# Substitutions at an antibody interface with a MazG-like protein

The target is the NTP pyrophosphohydrolase MazG-like domain-containing protein from Archaeoglobus.

Target sequence: MDYSQLAEKFIKEMYAKYMKRVNKPGNTPQPWYDFPREQLLSRLFEEIEELRGAVDKGDDENLKDELLDVANFCMYLWGKLTYLG

Starting antibody Fv, with heavy (HC) and light (LC) chains each numbered sequentially: VH: EVQLQESGPSLVKPSQTLSLTCSVTGDSMLLSPWSWIRKFPGNKLEYMGYIILERVTVYHPSLKSRISITRDTSKNQYYLQLNSVTTEDTATYYCARGSRGYWGQGTSVTVSS VL: DIVLTQSPATLSVTPGDSVSLSCRASQSVDEYLHWYQQKSHESPRLLIKYADKLVSGIPSRFSGSGSGTDFTLSINSVETEDFGMYFCQQRYANISTFGGGTKLEIK

Backbone model:
Amino acid sequence: MDYSQLAEKFIKEMYAKYMKRVNKPGNTPQPWYDFPREQLLSRLFEEIEELRGAVDKGDDENLKDELLDVANFCMYLWGKLTYLG
Amino acid sequence: EVQLQESGPSLVKPSQTLSLTCSVTGDSMLLSPWSWIRKFPGNKLEYMGYIILERVTVYHPSLKSRISITRDTSKNQYYLQLNSVTTEDTATYYCARGSRGYWGQGTSVTVSS
Amino acid sequence: DIVLTQSPATLSVTPGDSVSLSCRASQSVDEYLHWYQQKSHESPRLLIKYADKLVSGIPSRFSGSGSGTDFTLSINSVETEDFGMYFCQQRYANISTFGGGTKLEIK
Repeated sequence: MDYSQLAEKFIKEMYAKYMKRVNKPGNTPQPWYDFPREQLLSRLFEEIEELRGAVDKGDDENLKDELLDVANFCMYLWGKLTYLG
Repeated sequence: EVQLQESGPSLVKPSQTLSLTCSVTGDSMLLSPWSWIRKFPGNKLEYMGYIILERVTVYHPSLKSRISITRDTSKNQYYLQLNSVTTEDTATYYCARGSRGYWGQGTSVTVSS
Repeated sequence: DIVLTQSPATLSVTPGDSVSLSCRASQSVDEYLHWYQQKSHESPRLLIKYADKLVSGIPSRFSGSGSGTDFTLSINSVETEDFGMYFCQQRYANISTFGGGTKLEIK
């Protein structure tokens, strides 16, 4: 598996996590548009705390899940900084 | 594990500045959001604000003109200053860490002549 | 600001009863809704995070459900140590808010 194949699989998992939220009643978030920089940053650090918890417990399935949350908030913050200023 | 402890005066006179310290043990303060929350008489909770990293702060709009949250990473402490207090600032003050549910024990502060 | 409305304000029950506590948000908070228990002279204790995730060490008689605007904390077979105040908290907005609380008391 090369870098491009790994990235494609990871991005698909990130998108699946995002879409769970969009498919819930009353929820169509676009965090890169909707939230200020500080809130995205705060949320990112909260997800990192959840990831640390998974590491501390040795819970690899939860760790993989938290990695997707962290990655999505990284992408939202990066997208805001890159395209929305 | 992680422990948070509030310290400071239990009695402050109106118009003075309330200064509280949160001491953190069992973890580094470098990355987590660090919050101040207060509970008024009658059990109403108010999220006052937080600090992340060295200088990124977010404050409740009603407090923005008189609140300051700062930190000292070398002492593993962070601080609340609330200026120009009134009797309506009488509350139990808590420091808290992120979403993991770590709260200090709380410190009762009375603002009275 | 996001207003969280908890109901009922007081819930009087006998140990062994099963109960549900409601939290309604003035706008969607996704799953960023957390539940706390607070007994007299104690700090709040996190029970449920992200609407439905039971916190480690919390008894399995506690559960949470909901998303968006309507959330429920359920206690299956209330025990004497469960009496106290229950708060919901949203962490969706930049500044978090809390509900007014539900007092769970012995009948």

All structures and substitution effects described here come from computed predictions rather than measurements.

## The light-chain loops and CDR-H2

The first candidate changes LC Tyr92 to Leu in CDR-L3. Provided this substitution is present, the binder's hold on the target is predicted to tighten. The starting design cannot be placed reliably on the target, whereas Leu92 rests against target Phe35 and hydrogen-bonds through its backbone to target Gln39. A smaller nonpolar side chain may fit better here. This candidate becomes the running best.

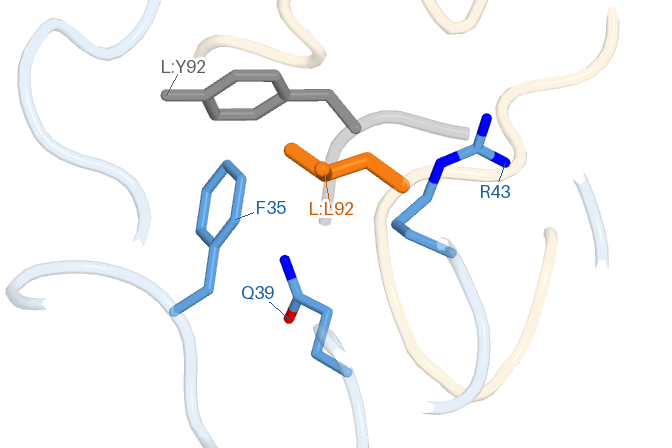
LC Tyr92 to Leu, with the old side chain gray, the new one orange, and target Phe35, Gln39 and Arg43 blue. The close-ups each come from a single predicted structure, whose polar contacts are dashed; some don't hold up in repeat predictions, and the text doesn't count them.

In the model, changing LC Asp30 to Gly in CDR-L1 renders the binder less sticky. Asp30 lies against target Asn27 and Thr28 and hydrogen-bonds to the latter's side chain and backbone. Glycine makes no lasting contact, and neighbouring LC Glu31 loses its bonds to target Arg21 and Asn27. The aspartate appears to anchor the two loops together, and it stays.

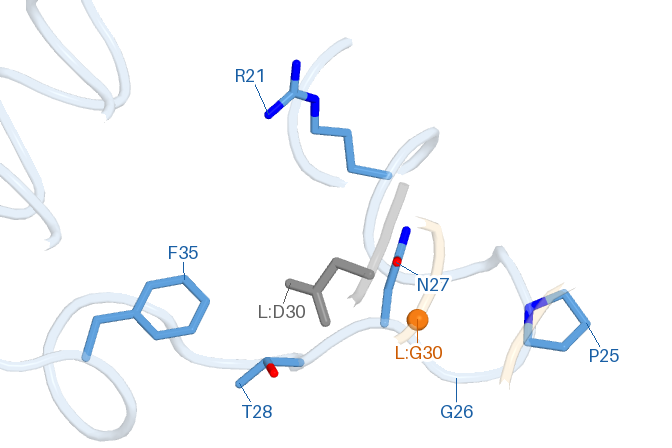
LC Asp30 to Gly, with target Arg21, Asn27 and Thr28.

With HC Ile52 to Phe and HC Val56 to Phe in CDR-H2, predicted binding is improved. Position 52 keeps its contact with target Phe45, while position 56, previously without a stable partner, reaches target Leu41 and Phe45. HC Tyr50 also settles against Phe45. The larger rings plausibly cover this hydrophobic helix face more fully, though their contributions cannot be separated. Both are carried forward.

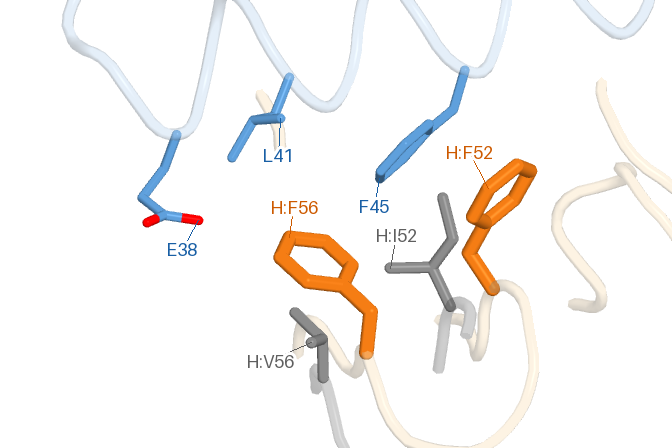
HC Ile52 to Phe and HC Val56 to Phe, with target Glu38, Leu41 and Phe45.

When LC Asn94 to Leu is introduced in CDR-L3, the binder's grip is expected to stay about the same. Either side chain touches target Glu38, whose charge probably offers leucine little advantage. The running best keeps Asn94.

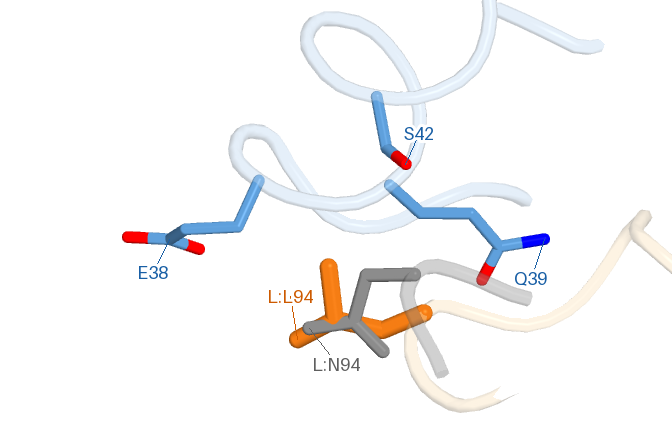
LC Asn94 to Leu, with target Glu38, Gln39 and Ser42.

Together, LC Tyr32 to Arg in CDR-L1 and LC Ser56 to Val in CDR-L2 make the modelled binder far less sticky. Tyr32 lies against target Arg21 and Arg43 and hydrogen-bonds to Arg21, while Ser56 only grazes target Lys57. The candidate yields no reliable binding arrangement. Repulsion among the arginines is a plausible cause, but neither substitution is isolated. Both are dropped.

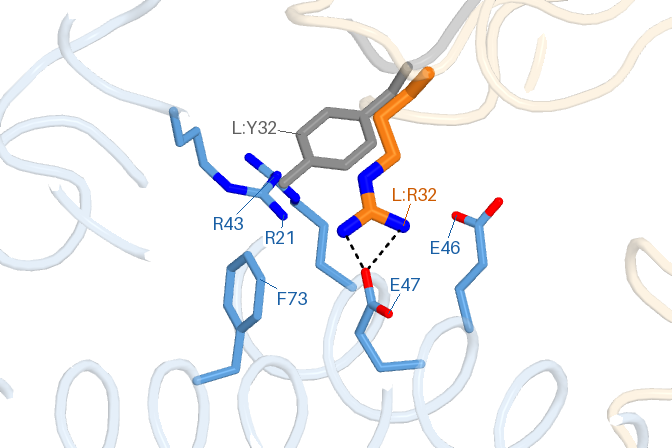
LC Tyr32 to Arg, with target Arg21, Arg43 and Glu46.

## CDR-H1 and the target helix

Under HC Ser32 to Thr in CDR-H1, HC Tyr50 to Trp in CDR-H2 and LC Leu92 to Ile, predicted binding is impaired. Ser32 hydrogen-bonds to target Glu49 and Arg52, and threonine keeps only the second bond. Trp50 still touches target Phe45 but loses tyrosine's hydrogen bond to target Ser42. Ile92 retains target Phe35 and bonds to Gln39 through its backbone, but gives up Arg43. Any of these losses could matter, and the running best stands.

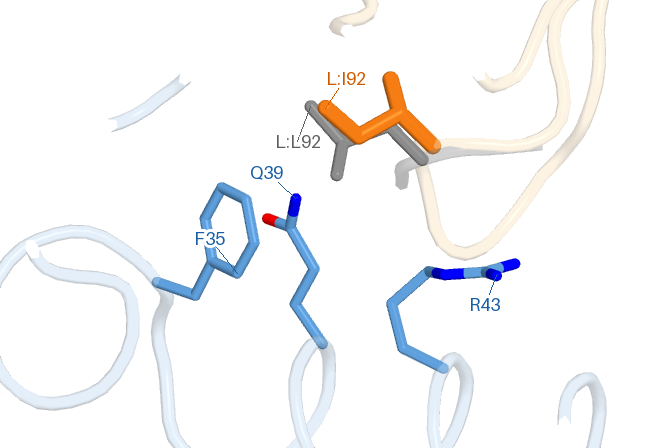
LC Leu92 to Ile, with target Phe35, Gln39 and Arg43.

With HC Ser32 to Glu alone, the hold is predicted to loosen sharply. Serine's hydrogen bonds to target Glu49 and Arg52 give way to simple contact with Glu49, which also trades its salt bridge to HC Arg100 for a backbone hydrogen bond. Crowding one acidic side chain against another probably accounts for the penalty. The substitution is discarded.

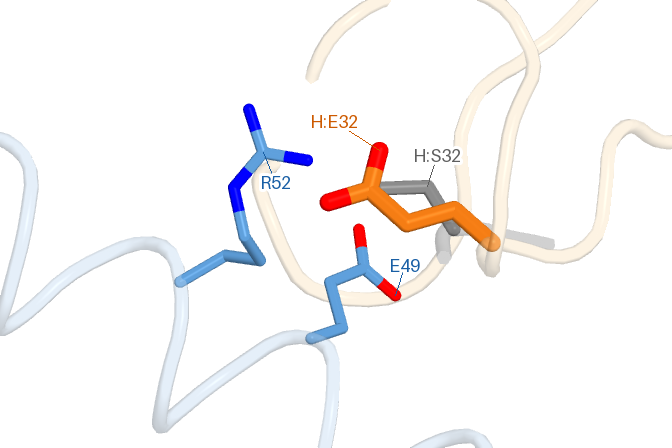
HC Ser32 to Glu, with target Glu49 and Arg52.

One position along, HC Pro33 to Ile renders the binder stickier in the prediction. Proline touches only target Phe45. Isoleucine also reaches target Glu46 and forms a backbone hydrogen bond to Glu49, while HC Leu31 gains contact with target Ile48. Replacing proline frees a backbone amide and adds nonpolar surface, either of which may seat the loop better on the helix. Ile33 joins the running best.

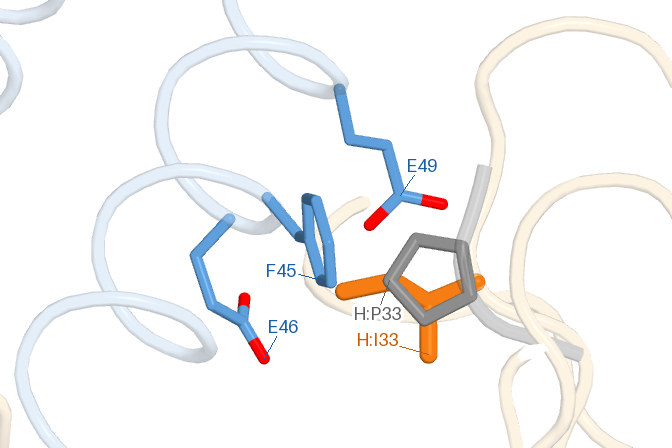
HC Pro33 to Ile, with target Phe45, Glu46 and Glu49.

## Charged contacts along the helix

Computed binding under HC Leu30 to Gly in CDR-H1 and LC Arg91 to Tyr in CDR-L3 is severely impaired. Gly30 loses the backbone hydrogen bond to target Arg52. Tyr91 preserves a backbone bond to target Arg43 and touches Glu46, but cannot replace arginine's salt bridge to that glutamate. The lost charge pair and a more flexible heavy-chain loop may both contribute. Neither substitution is kept.

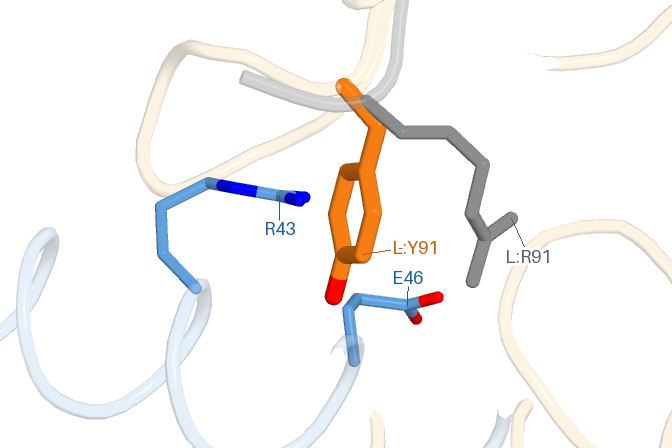
LC Arg91 to Tyr, with target Arg43 and Glu46.

Provided HC Ser32 to Gly, HC Arg100 to Gln in CDR-H3 and LC Asn94 to Ser are all present, the predicted hold is roughly unchanged. Gly32 loses the hydrogen bond to target Arg52, and Gln100 loses the salt bridge to target Asp56. New hydrogen bonds to the target backbone, from Gln100 to Glu49 and from Ser94 to Glu38, may compensate, or the lost contacts may matter little. The running best is retained.

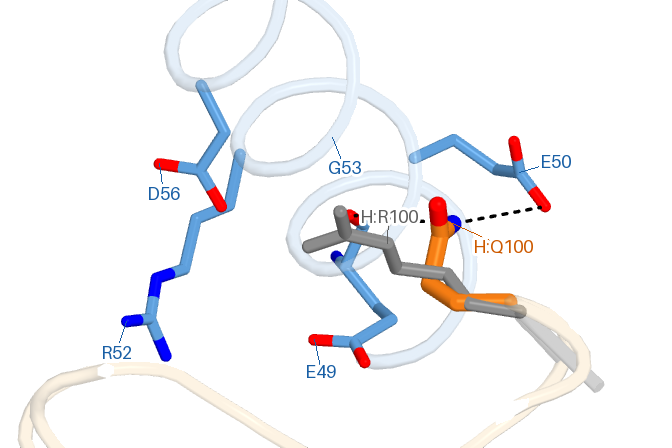
HC Arg100 to Gln, with target Glu49, Arg52 and Asp56.

In the model, LC Tyr32 to Asp leaves the binder far less sticky. Aspartate gains a salt bridge to target Arg43, but forfeits tyrosine's packing there and its hydrogen bond to target Arg21. It also sits near the like charge of target Glu46, and LC Glu31 shifts its salt bridge from target Arg21 to Lys24. This patch of mixed charges seems to suit a neutral, polar ring, and Tyr32 stays.

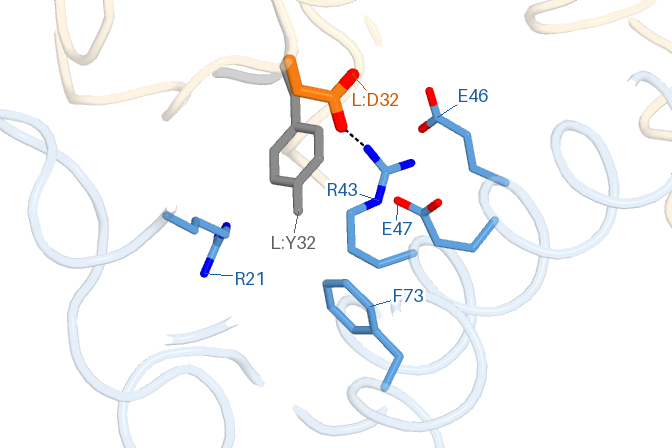
LC Tyr32 to Asp, with target Arg21, Arg43 and Glu46.

Under HC Ser32 to Ala, HC Leu53 to Gly in CDR-H2 and HC Arg100 to Ser, predicted binding is improved. Ala32 remains against target Glu49 without the hydrogen bond to Arg52, and position 53 has no stable contact before or after. Ser100 only brushes Glu49 and gives up the bridge to target Asp56. HC Arg97 gains a salt bridge to Glu49, which may help, but the contacts do not fully explain the result. All three substitutions are carried forward.

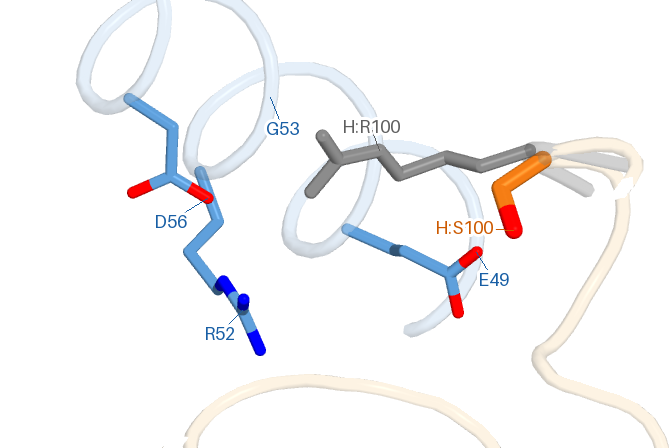
HC Arg100 to Ser, with target Glu49, Arg52 and Asp56.

## The hydrophobic patch and the target loop

When HC Phe56 to Arg, HC Ser99 to Leu in CDR-H3 and LC Leu92 to Val are combined, the hold is expected to loosen. Arg56 still meets target Leu41 and Phe45 and adds a salt bridge to Glu38. Leu99 exchanges a hydrogen bond to target Glu50 for a backbone bond to Glu49. Val92, like isoleucine earlier, keeps target Phe35 but loses Arg43. The new bridge apparently does not offset the other changes, and none is adopted.

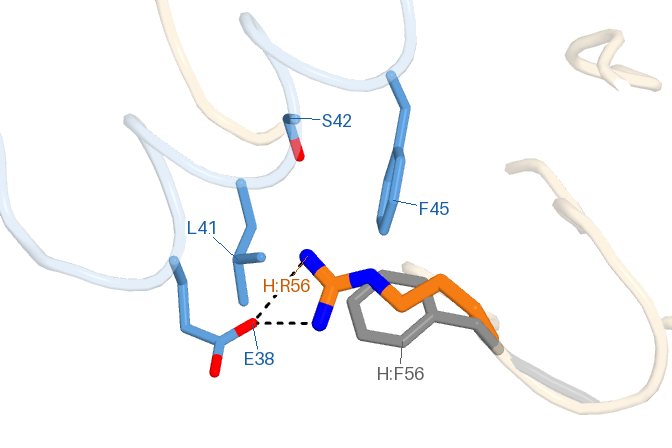
HC Phe56 to Arg, with target Glu38, Leu41 and Phe45.

HC Asp27 to Tyr in CDR-H1, HC Tyr50 to Gln and LC Asp30 to Gln together render the modelled binder less sticky. Salt bridges from Asp27 to target Arg52 and from Asp30 to target Arg21 become hydrogen bonds. Gln30 also loses the bonds to target Thr28, and Gln50 scarcely reaches target Ser42. Removing two acids that face arginines is plausibly costly, though no single cause is isolated. The running best stands.

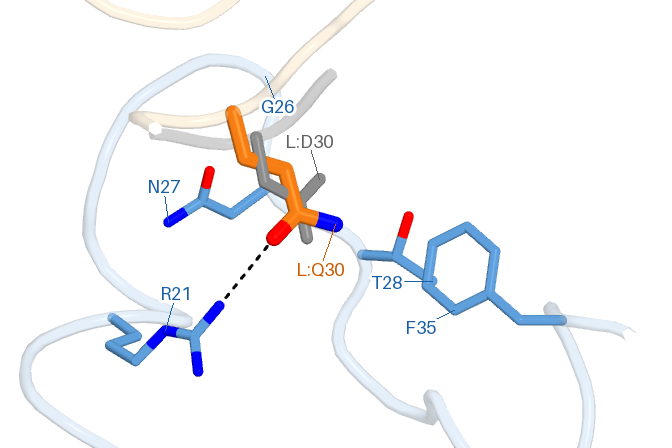
LC Asp30 to Gln, with target Arg21, Asn27 and Thr28.

With HC Phe52 to Leu, HC Phe56 to Leu and LC Asn94 to Leu, predicted binding is greatly impaired. Leu52 touches target Leu41 and Phe45, but Leu56 no longer reaches Phe45, and several CDR-H1 contacts shift. Leu94 settles against target Glu38 and Gln39. Because Leu94 alone makes little difference in an earlier candidate, losing the aromatic rings is the likelier cause. All three are discarded.

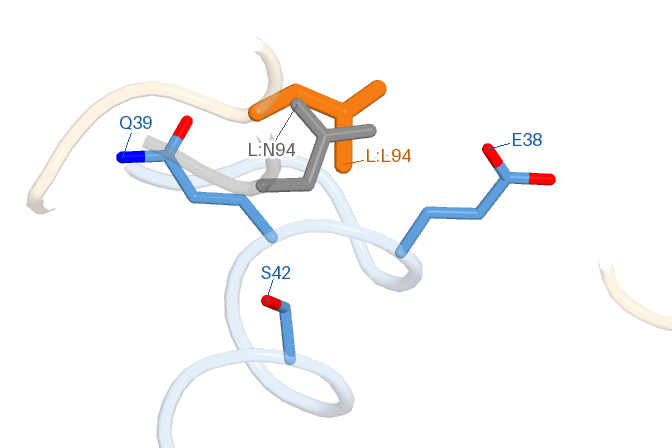
LC Asn94 to Leu, with target Glu38, Gln39 and Ser42.

Provided LC Asp30 to Glu and LC Tyr32 to Leu are present, the grip is predicted to weaken. Glu30 preserves the salt bridge to target Arg21 and the hydrogen bonds to Thr28. Leu32 still touches target Arg43 but cannot hydrogen-bond to Arg21, and LC Arg91 and Leu92 lose contacts with Arg43. This points toward the missing tyrosine without proving it. Neither substitution is kept.

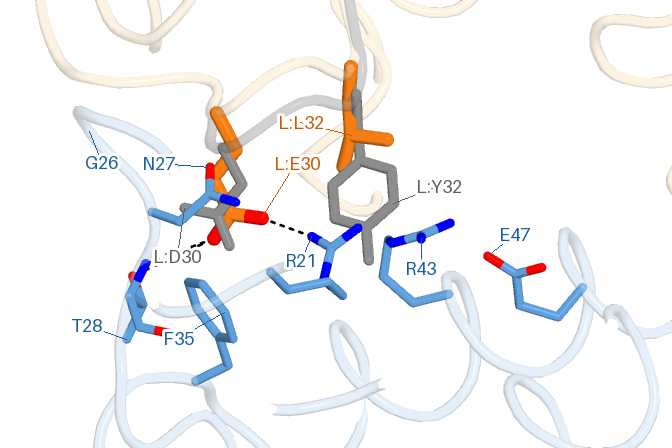
LC Asp30 to Glu and LC Tyr32 to Leu, with target Arg21, Thr28 and Arg43.

## The whole interface

The best design overall carries HC Ala32, Ile33, Phe52, Gly53, Phe56 and Ser100, together with LC Leu92. Its interface is modelled with confidence, and its predicted binding is far better than that of the starting design.

Final sequence: VH: EVQLQESGPSLVKPSQTLSLTCSVTGDSMLLAIWSWIRKFPGNKLEYMGYIFGERFTVYHPSLKSRISITRDTSKNQYYLQLNSVTTEDTATYYCARGSSGYWGQGTSVTVSS VL: DIVLTQSPATLSVTPGDSVSLSCRASQSVDEYLHWYQQKSHESPRLLIKYADKLVSGIPSRFSGSGSGTDFTLSINSVETEDFGMYFCQQRLANISTFGGGTKLEIK

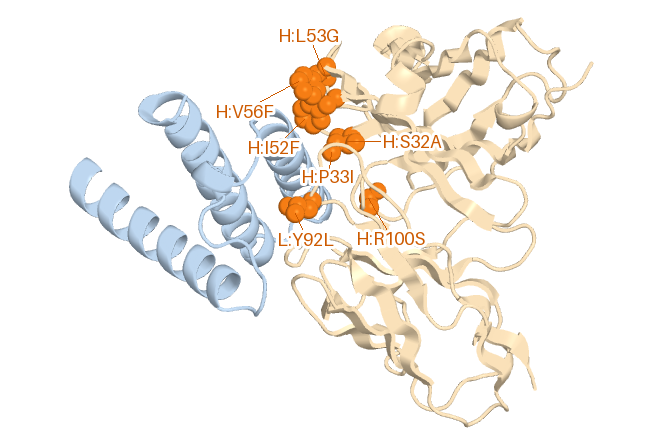
The final complex, with the target pale blue, the binder pale orange and side chains that differ from the start as orange spheres.

The predictions favor hydrophobic cover for target Leu41 and Phe45, supplied by aromatic rings at HC 52 and 56 and isoleucine at HC 33. They also favor leucine at LC 92, spanning target Phe35 and Arg43, and tyrosine at LC 32, against target Arg21 and Arg43.

Around these sites, the preferred design pairs opposite charges. LC Asp30 meets target Arg21 while also bonding to Thr28. HC Asp27 meets target Arg52, LC Arg91 meets target Glu46, and HC Arg97 meets target Glu49, though none of these three is tested alone. HC 32 appears best kept small and uncharged, whereas LC 94 and HC 100 tolerate some variation.

The predictions argue against glutamate at HC 32, glycine at LC 30, a charge at LC 32, and replacing both CDR-H2 phenylalanines with leucine. They give no support to adding a salt bridge at the expense of a well-placed aromatic ring.